Q: What is the target, and where is the site?

A: It is an orotidine 5'-phosphate decarboxylase/HUMPS family protein from Oenococcus oeni, possibly one domain of it. The site spans strands, loops and a helix.

Q: The target sequence is: MKLQAAIDRRSLQETIELAKKLDPIIDIVEIGTSAIKDFGFAALKNLKSEFHHAEILFDIKTNDEGDYEFKSGYKAGADILTVMGAMDLSTLKKTYQVSQDFHRDMFIDLMAMK

The starting binder, a nanobody, is: EVQLQESGGGLVQAGGSLRLSCAASGSTSNIIQMGWYRQAPGKQREVVAVISTKGYTRYVDSVKGRFTISRDNAKNTVYLQMNSLKPEDTAVYYCNVVVLSDDFRSEWGKGTLVTVSS

The two are predicted to dock like this:
Amino acid sequence: MKLQAAIDRRSLQETIELAKKLDPIIDIVEIGTSAIKDFGFAALKNLKSEFHHAEILFDIKTNDEGDYEFKSGYKAGADILTVMGAMDLSTLKKTYQVSQDFHRDMFIDLMAMK
Amino acid sequence: EVQLQESGGGLVQAGGSLRLSCAASGSTSNIIQMGWYRQAPGKQREVVAVISTKGYTRYVDSVKGRFTISRDNAKNTVYLQMNSLKPEDTAVYYCNVVVLSDDFRSEWGKGTLVTVSS
Repeated sequence: MKLQAAIDRRSLQETIELAKKLDPIIDIVEIGTSAIKDFGFAALKNLKSEFHHAEILFDIKTNDEGDYEFKSGYKAGADILTVMGAMDLSTLKKTYQVSQDFHRDMFIDLMAMK
Repeated sequence: EVQLQESGGGLVQAGGSLRLSCAASGSTSNIIQMGWYRQAPGKQREVVAVISTKGYTRYVDSVKGRFTISRDNAKNTVYLQMNSLKPEDTAVYYCNVVVLSDDFRSEWGKGTLVTVSS
């Protein structure tokens, strides 16, 4: 079982500091959707290069533009990106293909699926 | 194409534990995600816990710290360990898988009843 923790709704500096403190302790550090919207990939781009143990998840909850958003997130250092499961099949297929092209992981957010 | 068999439901006292199992068979190489949902009488089906093939998990807030999802990739089986059960956990629990084949599909089990008595 992997240990994981999410960071959201904090300042950029607090987010970076917490992520680096968690890295040696847990398996997955998640950067929450609000944090991604607040800071953007440019501010978070170098965080993964400072990790030595954990995987980093960006909870971007992609609902369209899946090709662009997943490429941008993986280039910014994400090991795992999220996509909304209730979205159209083309978005799911595009995000899956990008995850395979980058040899990275994805998670389909089913919270809204019936 | 993918067949799901749940087990492990039953009647348990509040504070007790149950372990649900769901074995997937058939075209299982295309399963990319597995999970548990539940539906209480008169309510909509809700997610309980989901796990990716790489082991990332997500839980609904009401079960965090009490429920644990895990999977055995070799057996294509997902488990839900439910501890500190409460009467509000009473529901039919459904196994779900997300399958990538020609189309993305959700496949559902028939469900297993969990009843938590006060």

How should I read the results?

A: All structures and binding effects are computed estimates, not measurements. Numbering is sequential along each chain, and residues are the binder's unless marked as the target's. Each round modifies, and is compared with, the best design so far.

Q: Is p.Phe104Met/p.Arg105Ile/p.Ser106Glu a predicted improvement or a regression?

A: Neither, so the starting design stays. In CDR3, Phe104 lies against the target's helix and Ile108, while none of the new residues makes steady contact. The contacts don't explain why that loss is tolerated.

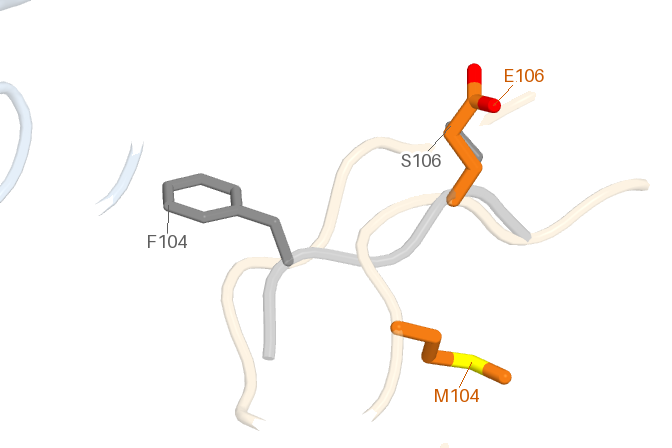
p.Phe104Met/p.Ser106Glu, with the old binder overlaid on the new pose: old side chains gray, new orange, and no target residues (blue elsewhere) near enough to draw. These views use one predicted model apiece and draw its polar contacts as dashes; the text goes by what most predictions agree on, which may be fewer bonds.

Q: Is predicted binding lost with p.Gly55Ser/p.Phe104Gln?

A: No, it's preserved, though the starting design stays. Ser55 in CDR2 and Gln104 make no steady contact. The pose shifts, and new contacts, including Ile32 against target Tyr96, may compensate.

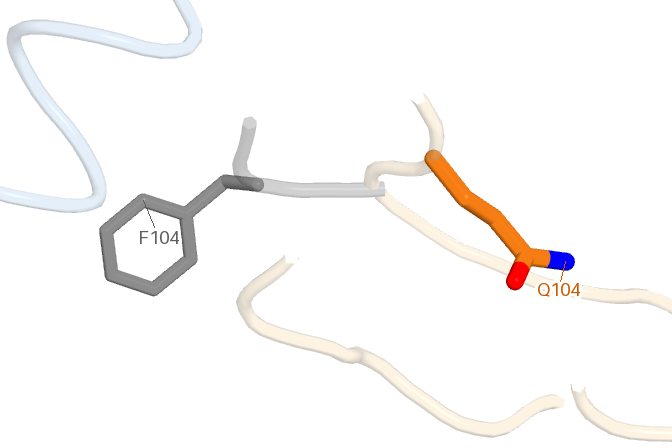
p.Phe104Gln, with the old binder overlaid and no target residue within drawing range.

Q: After p.Tyr56Phe/p.Arg58Leu, is the binder expected to attach better?

A: No, less well. These CDR2 replacements remove Tyr56's hydrogen bond to target Glu30 and Arg58's salt bridges to target Glu30, Asp59 and Asp109. Both new residues touch target Phe107, but neither can pair with acids.

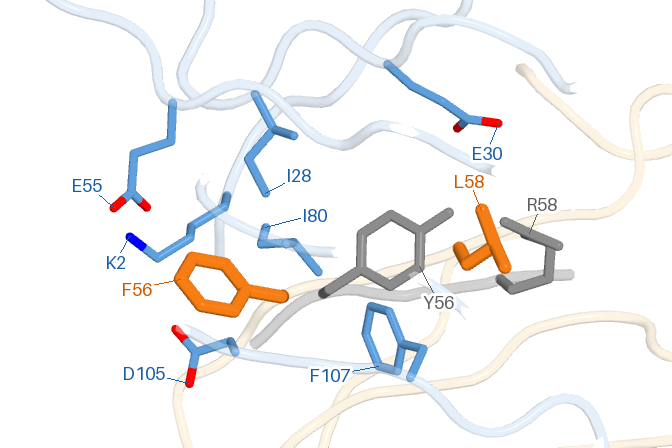
p.Tyr56Phe/p.Arg58Leu near target Glu30, Ile80 and Phe107.

Q: Does p.Tyr56Asn/p.Val98Phe improve or worsen predicted binding?

A: It improves it, and both replacements carry forward. Asn56 trades tyrosine's bond to target Glu30 for hydrogen bonds to target Lys2 and Asp105, suiting an amide that both donates and accepts. In CDR3, the larger Phe98 keeps valine's contact with target Leu110 and also reaches target Ile108. Either could be responsible.

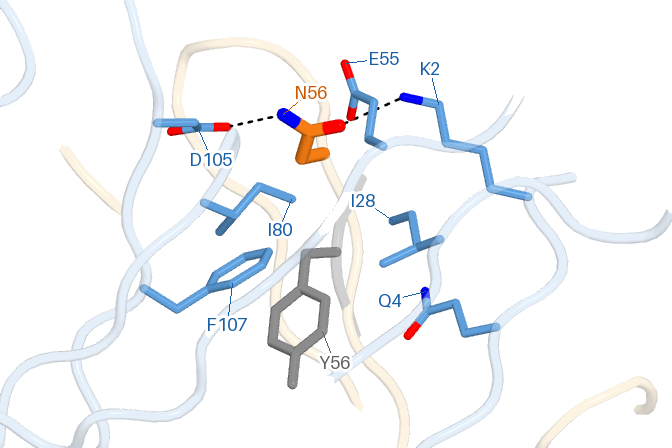
p.Tyr56Asn near target Lys2, Asp105 and Phe107.

Q: Is binding lost with p.Ser52Gly/p.Ser101Glu?

A: Yes, it is predicted to decline. Glycine lacks the hydroxyl that bonds Ser52 to target Asp105, and nearby Lys54 loses its packing. Ser101 only grazes the target's helix, and Glu101 finds no steady partner.

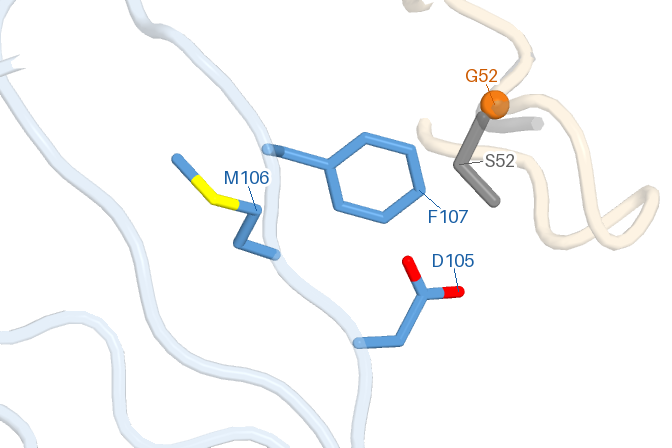
p.Ser52Gly beside target Asp105 and Phe107.

Q: After p.Phe98Tyr/p.Ser106Glu, does the modelled binder attach better?

A: No, less well. Tyr98 keeps target Ile108 but loses target Leu110, which Glu106 also stops brushing. The added hydroxyl may suit this hydrophobic patch poorly.

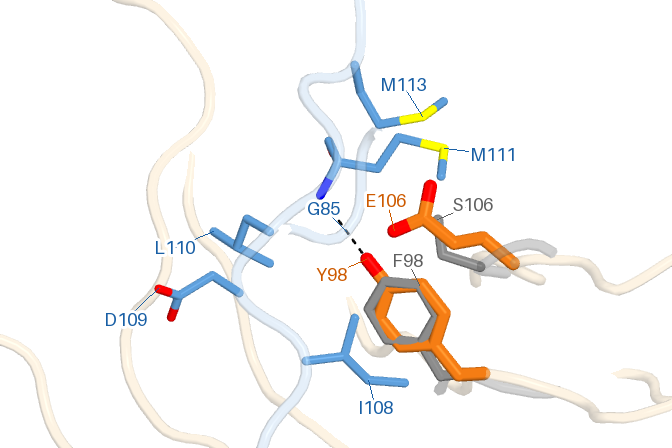
p.Phe98Tyr/p.Ser106Glu near target Ile108 and Leu110.

Q: Is p.Gln33Glu/p.Leu100Phe an improvement or a regression?

A: A large predicted regression. In CDR1, Glu33 retains glutamine's hydrogen bond to the target's Ile108 backbone, and Phe100, like leucine, meets target Lys93 and Tyr96. Only Ile32's packing on target Ile108 goes, which explains little. Partly burying a new charge may be costly.

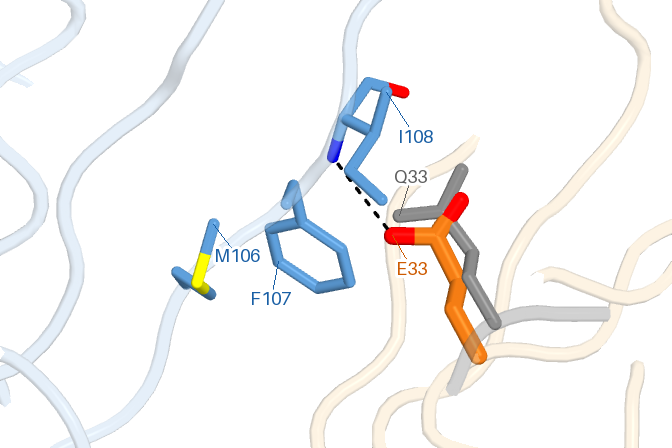
p.Gln33Glu beside target Phe107 and Ile108.

Q: Is binding lost with p.Ile32Val/p.Thr53Gly/p.Phe104Met?

A: No, a gain is predicted, and all three carry forward. Val32 keeps target Tyr96 but releases target Ile108, while position 53 still lacks steady contact. Flexible Met104 keeps target Leu89 and Leu92 and exchanges target Ile108 for Lys93. Phe98 now reaches target Leu92, and Asn30 bonds to target Tyr96. A better fit along the helix is plausible, with no single replacement isolated.

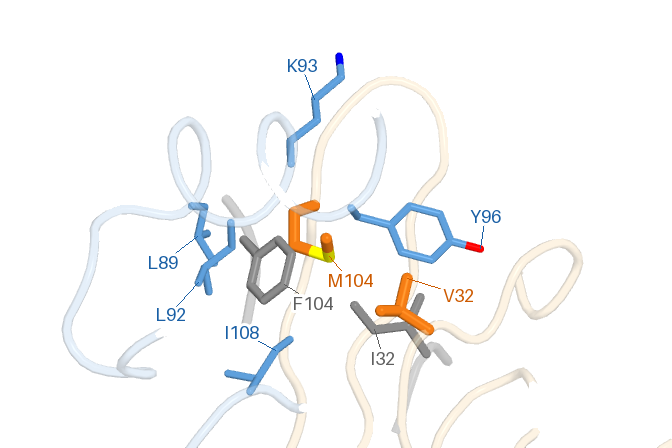
p.Ile32Val/p.Phe104Met near target Leu89, Leu92, Lys93 and Tyr96.

Q: After p.Ser29Gly/p.Leu100Phe, is the binder expected to attach better?

A: Yes, and both are kept. Position 29 makes no steady contact either way. Phe100 covers target Lys93 and Tyr96 as leucine does, perhaps more fully with its ring. Met104 gains target Tyr96, while Asn30 loses its bond there. This casts suspicion on Glu33 for the earlier drop, although the surrounding residues differ.

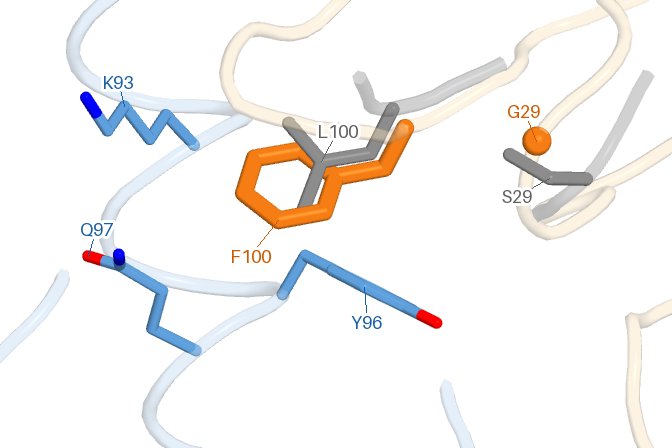
p.Ser29Gly/p.Leu100Phe, with target Lys93, Tyr96 and Gln97.

Q: Is p.Thr57Ile/p.Phe100His an improvement or a regression?

A: A predicted regression. Ile57, like threonine, only skims the target's strands. The smaller, more polar His100 keeps target Tyr96 but loses Lys93, and Arg58 comes near the like charge of target Lys61.

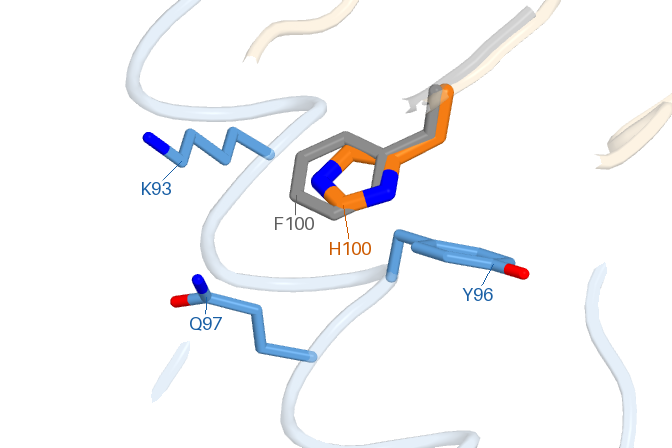
p.Phe100His beside target Lys93 and Tyr96.

Q: Is binding lost with p.Gln33Tyr/p.Ile51Tyr/p.Phe100Asn?

A: Yes, predicted binding falls sharply. Tyr33 keeps the bond to the target's Ile108 backbone and adds packing on target Phe107, which Tyr51 no longer grazes. Asn100 still touches target Tyr96 but hydrogen-bonds to target Lys93 instead of packing there. The contacts leave the size of the drop unexplained, though two bulky tyrosines could strain the binder.

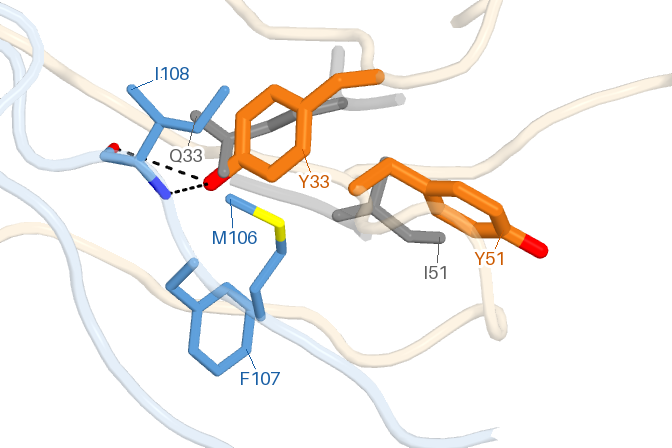
p.Gln33Tyr/p.Ile51Tyr near target Phe107 and Ile108.

Q: After p.Arg58Val/p.Phe100Leu, does the modelled binder attach better?

A: No, far less well. Val58 touches target Phe107 but gives up the salt bridges to target Glu30 and Asp59. Leu100 keeps the ring's partners, though Met104 loses target Tyr96. Earlier designs tolerate Leu100, so the missing charge probably matters more.

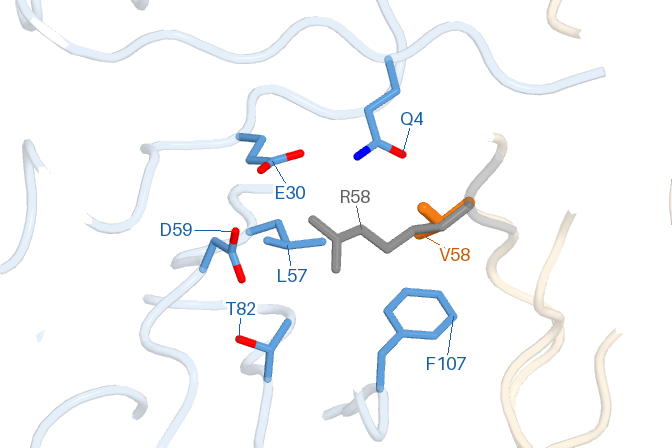
p.Arg58Val near target Glu30, Asp59 and Phe107.

Q: Is p.Arg58Met/p.Phe98Tyr an improvement or a regression?

A: A regression, by prediction. Methionine is long and still meets target Phe107, but forms no salt bridges. Tyr98 again loses target Leu110. Either could hurt.

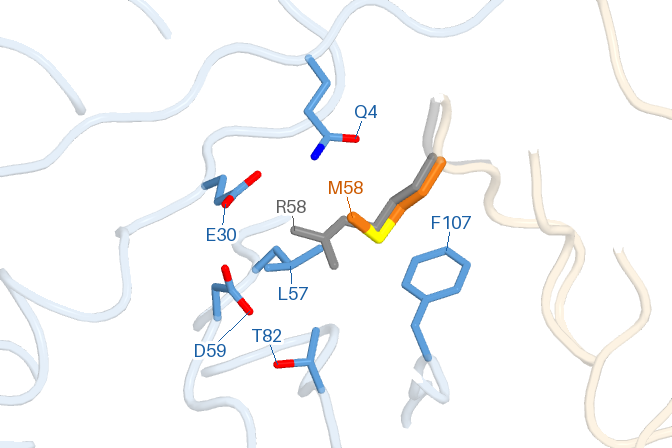
p.Arg58Met near target Glu30, Asp59 and Phe107.

Q: Is binding lost with p.Val32Pro/p.Arg58Leu/p.Phe98Leu?

A: Yes, a steep decline is predicted. Pro32 keeps target Tyr96. Leu58 adds packing on target Gln4 and Leu57 but leaves the target's acids unpaired, and Leu98 loses target Leu92 and Leu110. Extra nonpolar contact at 58 apparently cannot offset these losses.

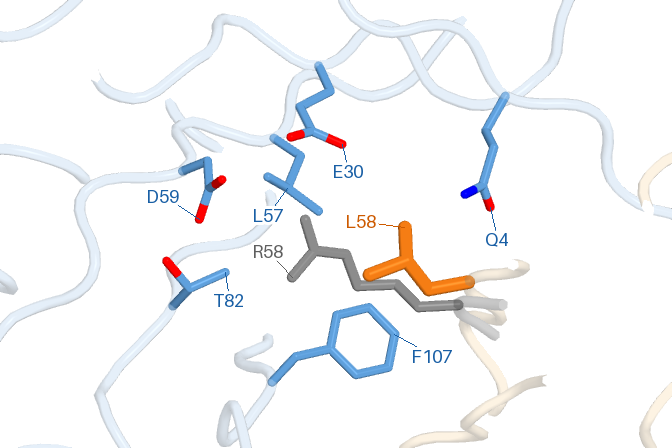
p.Arg58Leu near target Gln4, Glu30, Leu57 and Asp59.

Q: After p.Asn30Phe/p.Asn96Ala/p.Phe98Met, is the binder expected to attach better?

A: No, less well. Phe30 rests on target Tyr96, which asparagine only grazes, and position 96 remains marginal to target Leu110. Met98 holds target Ile108 and Leu110 but misses Leu92, suggesting that the ring's breadth matters.

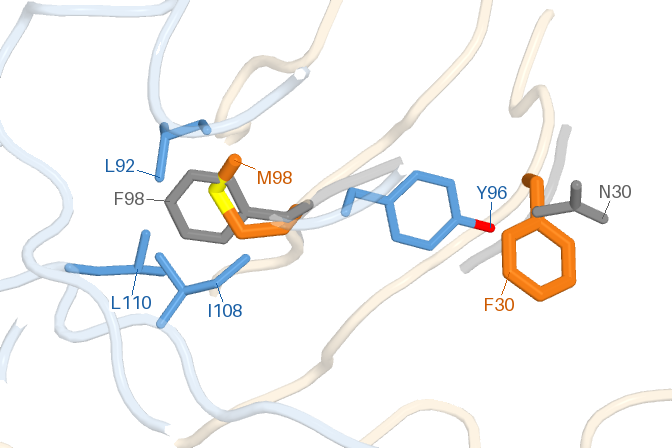
p.Asn30Phe/p.Phe98Met near target Leu92, Tyr96, Ile108 and Leu110.

Q: Is p.Gly53Ala/p.Phe98Asp an improvement or a regression?

A: A predicted regression. Ala53, like glycine, just brushes target Asp105. Asp98 keeps only target Ile108, and a short, charged side chain probably suits this nonpolar surface badly.

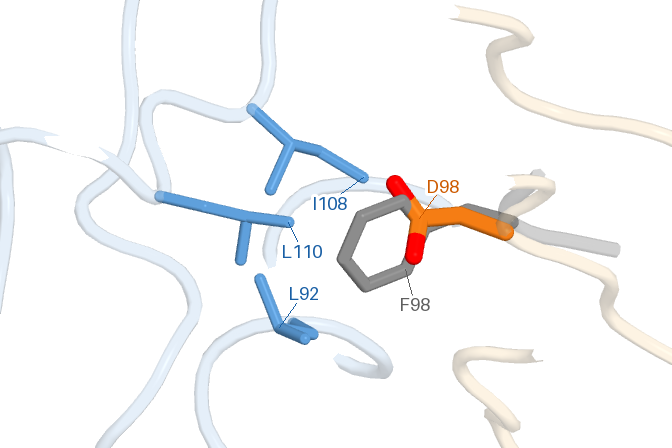
p.Phe98Asp near target Leu92, Ile108 and Leu110.

Q: Which design is best overall?

A: The one from round nine, carrying p.Ser29Gly/p.Ile32Val/p.Thr53Gly/p.Tyr56Asn/p.Val98Phe/p.Leu100Phe/p.Phe104Met. It is predicted to bind far better than the start, with a confidently modelled interface.

Its sequence is: EVQLQESGGGLVQAGGSLRLSCAASGSTGNIVQMGWYRQAPGKQREVVAVISGKGNTRYVDSVKGRFTISRDNAKNTVYLQMNSLKPEDTAVYYCNVFVFSDDMRSEWGKGTLVTVSS

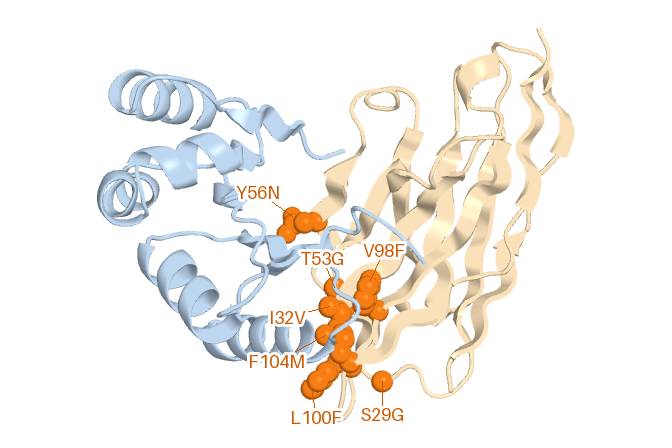
The final complex, target pale blue and binder pale orange, with changed side chains as orange spheres.

Q: What does this target want from a binder?

A: The predictions favor polar partners along its strands: a positive Arg58 for target Glu30 and Asp59, and small hydrogen-bonding Ser52 and Asn56 for target Asp105, with Asn56 also reaching target Lys2. Neutral Gln33 serves the target's Ile108 backbone.

Elsewhere they favor nonpolar packing: Phe98 across target Leu92, Ile108 and Leu110, Phe100 against target Lys93 and Tyr96, and Val32 and Met104 along the same helix, although position 104 tolerates change in the early rounds.

They disfavor uncharged residues at 58, smaller or more polar substitutes for Phe98 and Phe100, glycine at 52, and glutamate or tyrosine at 33. Every round combines replacements, so each preference remains an inference.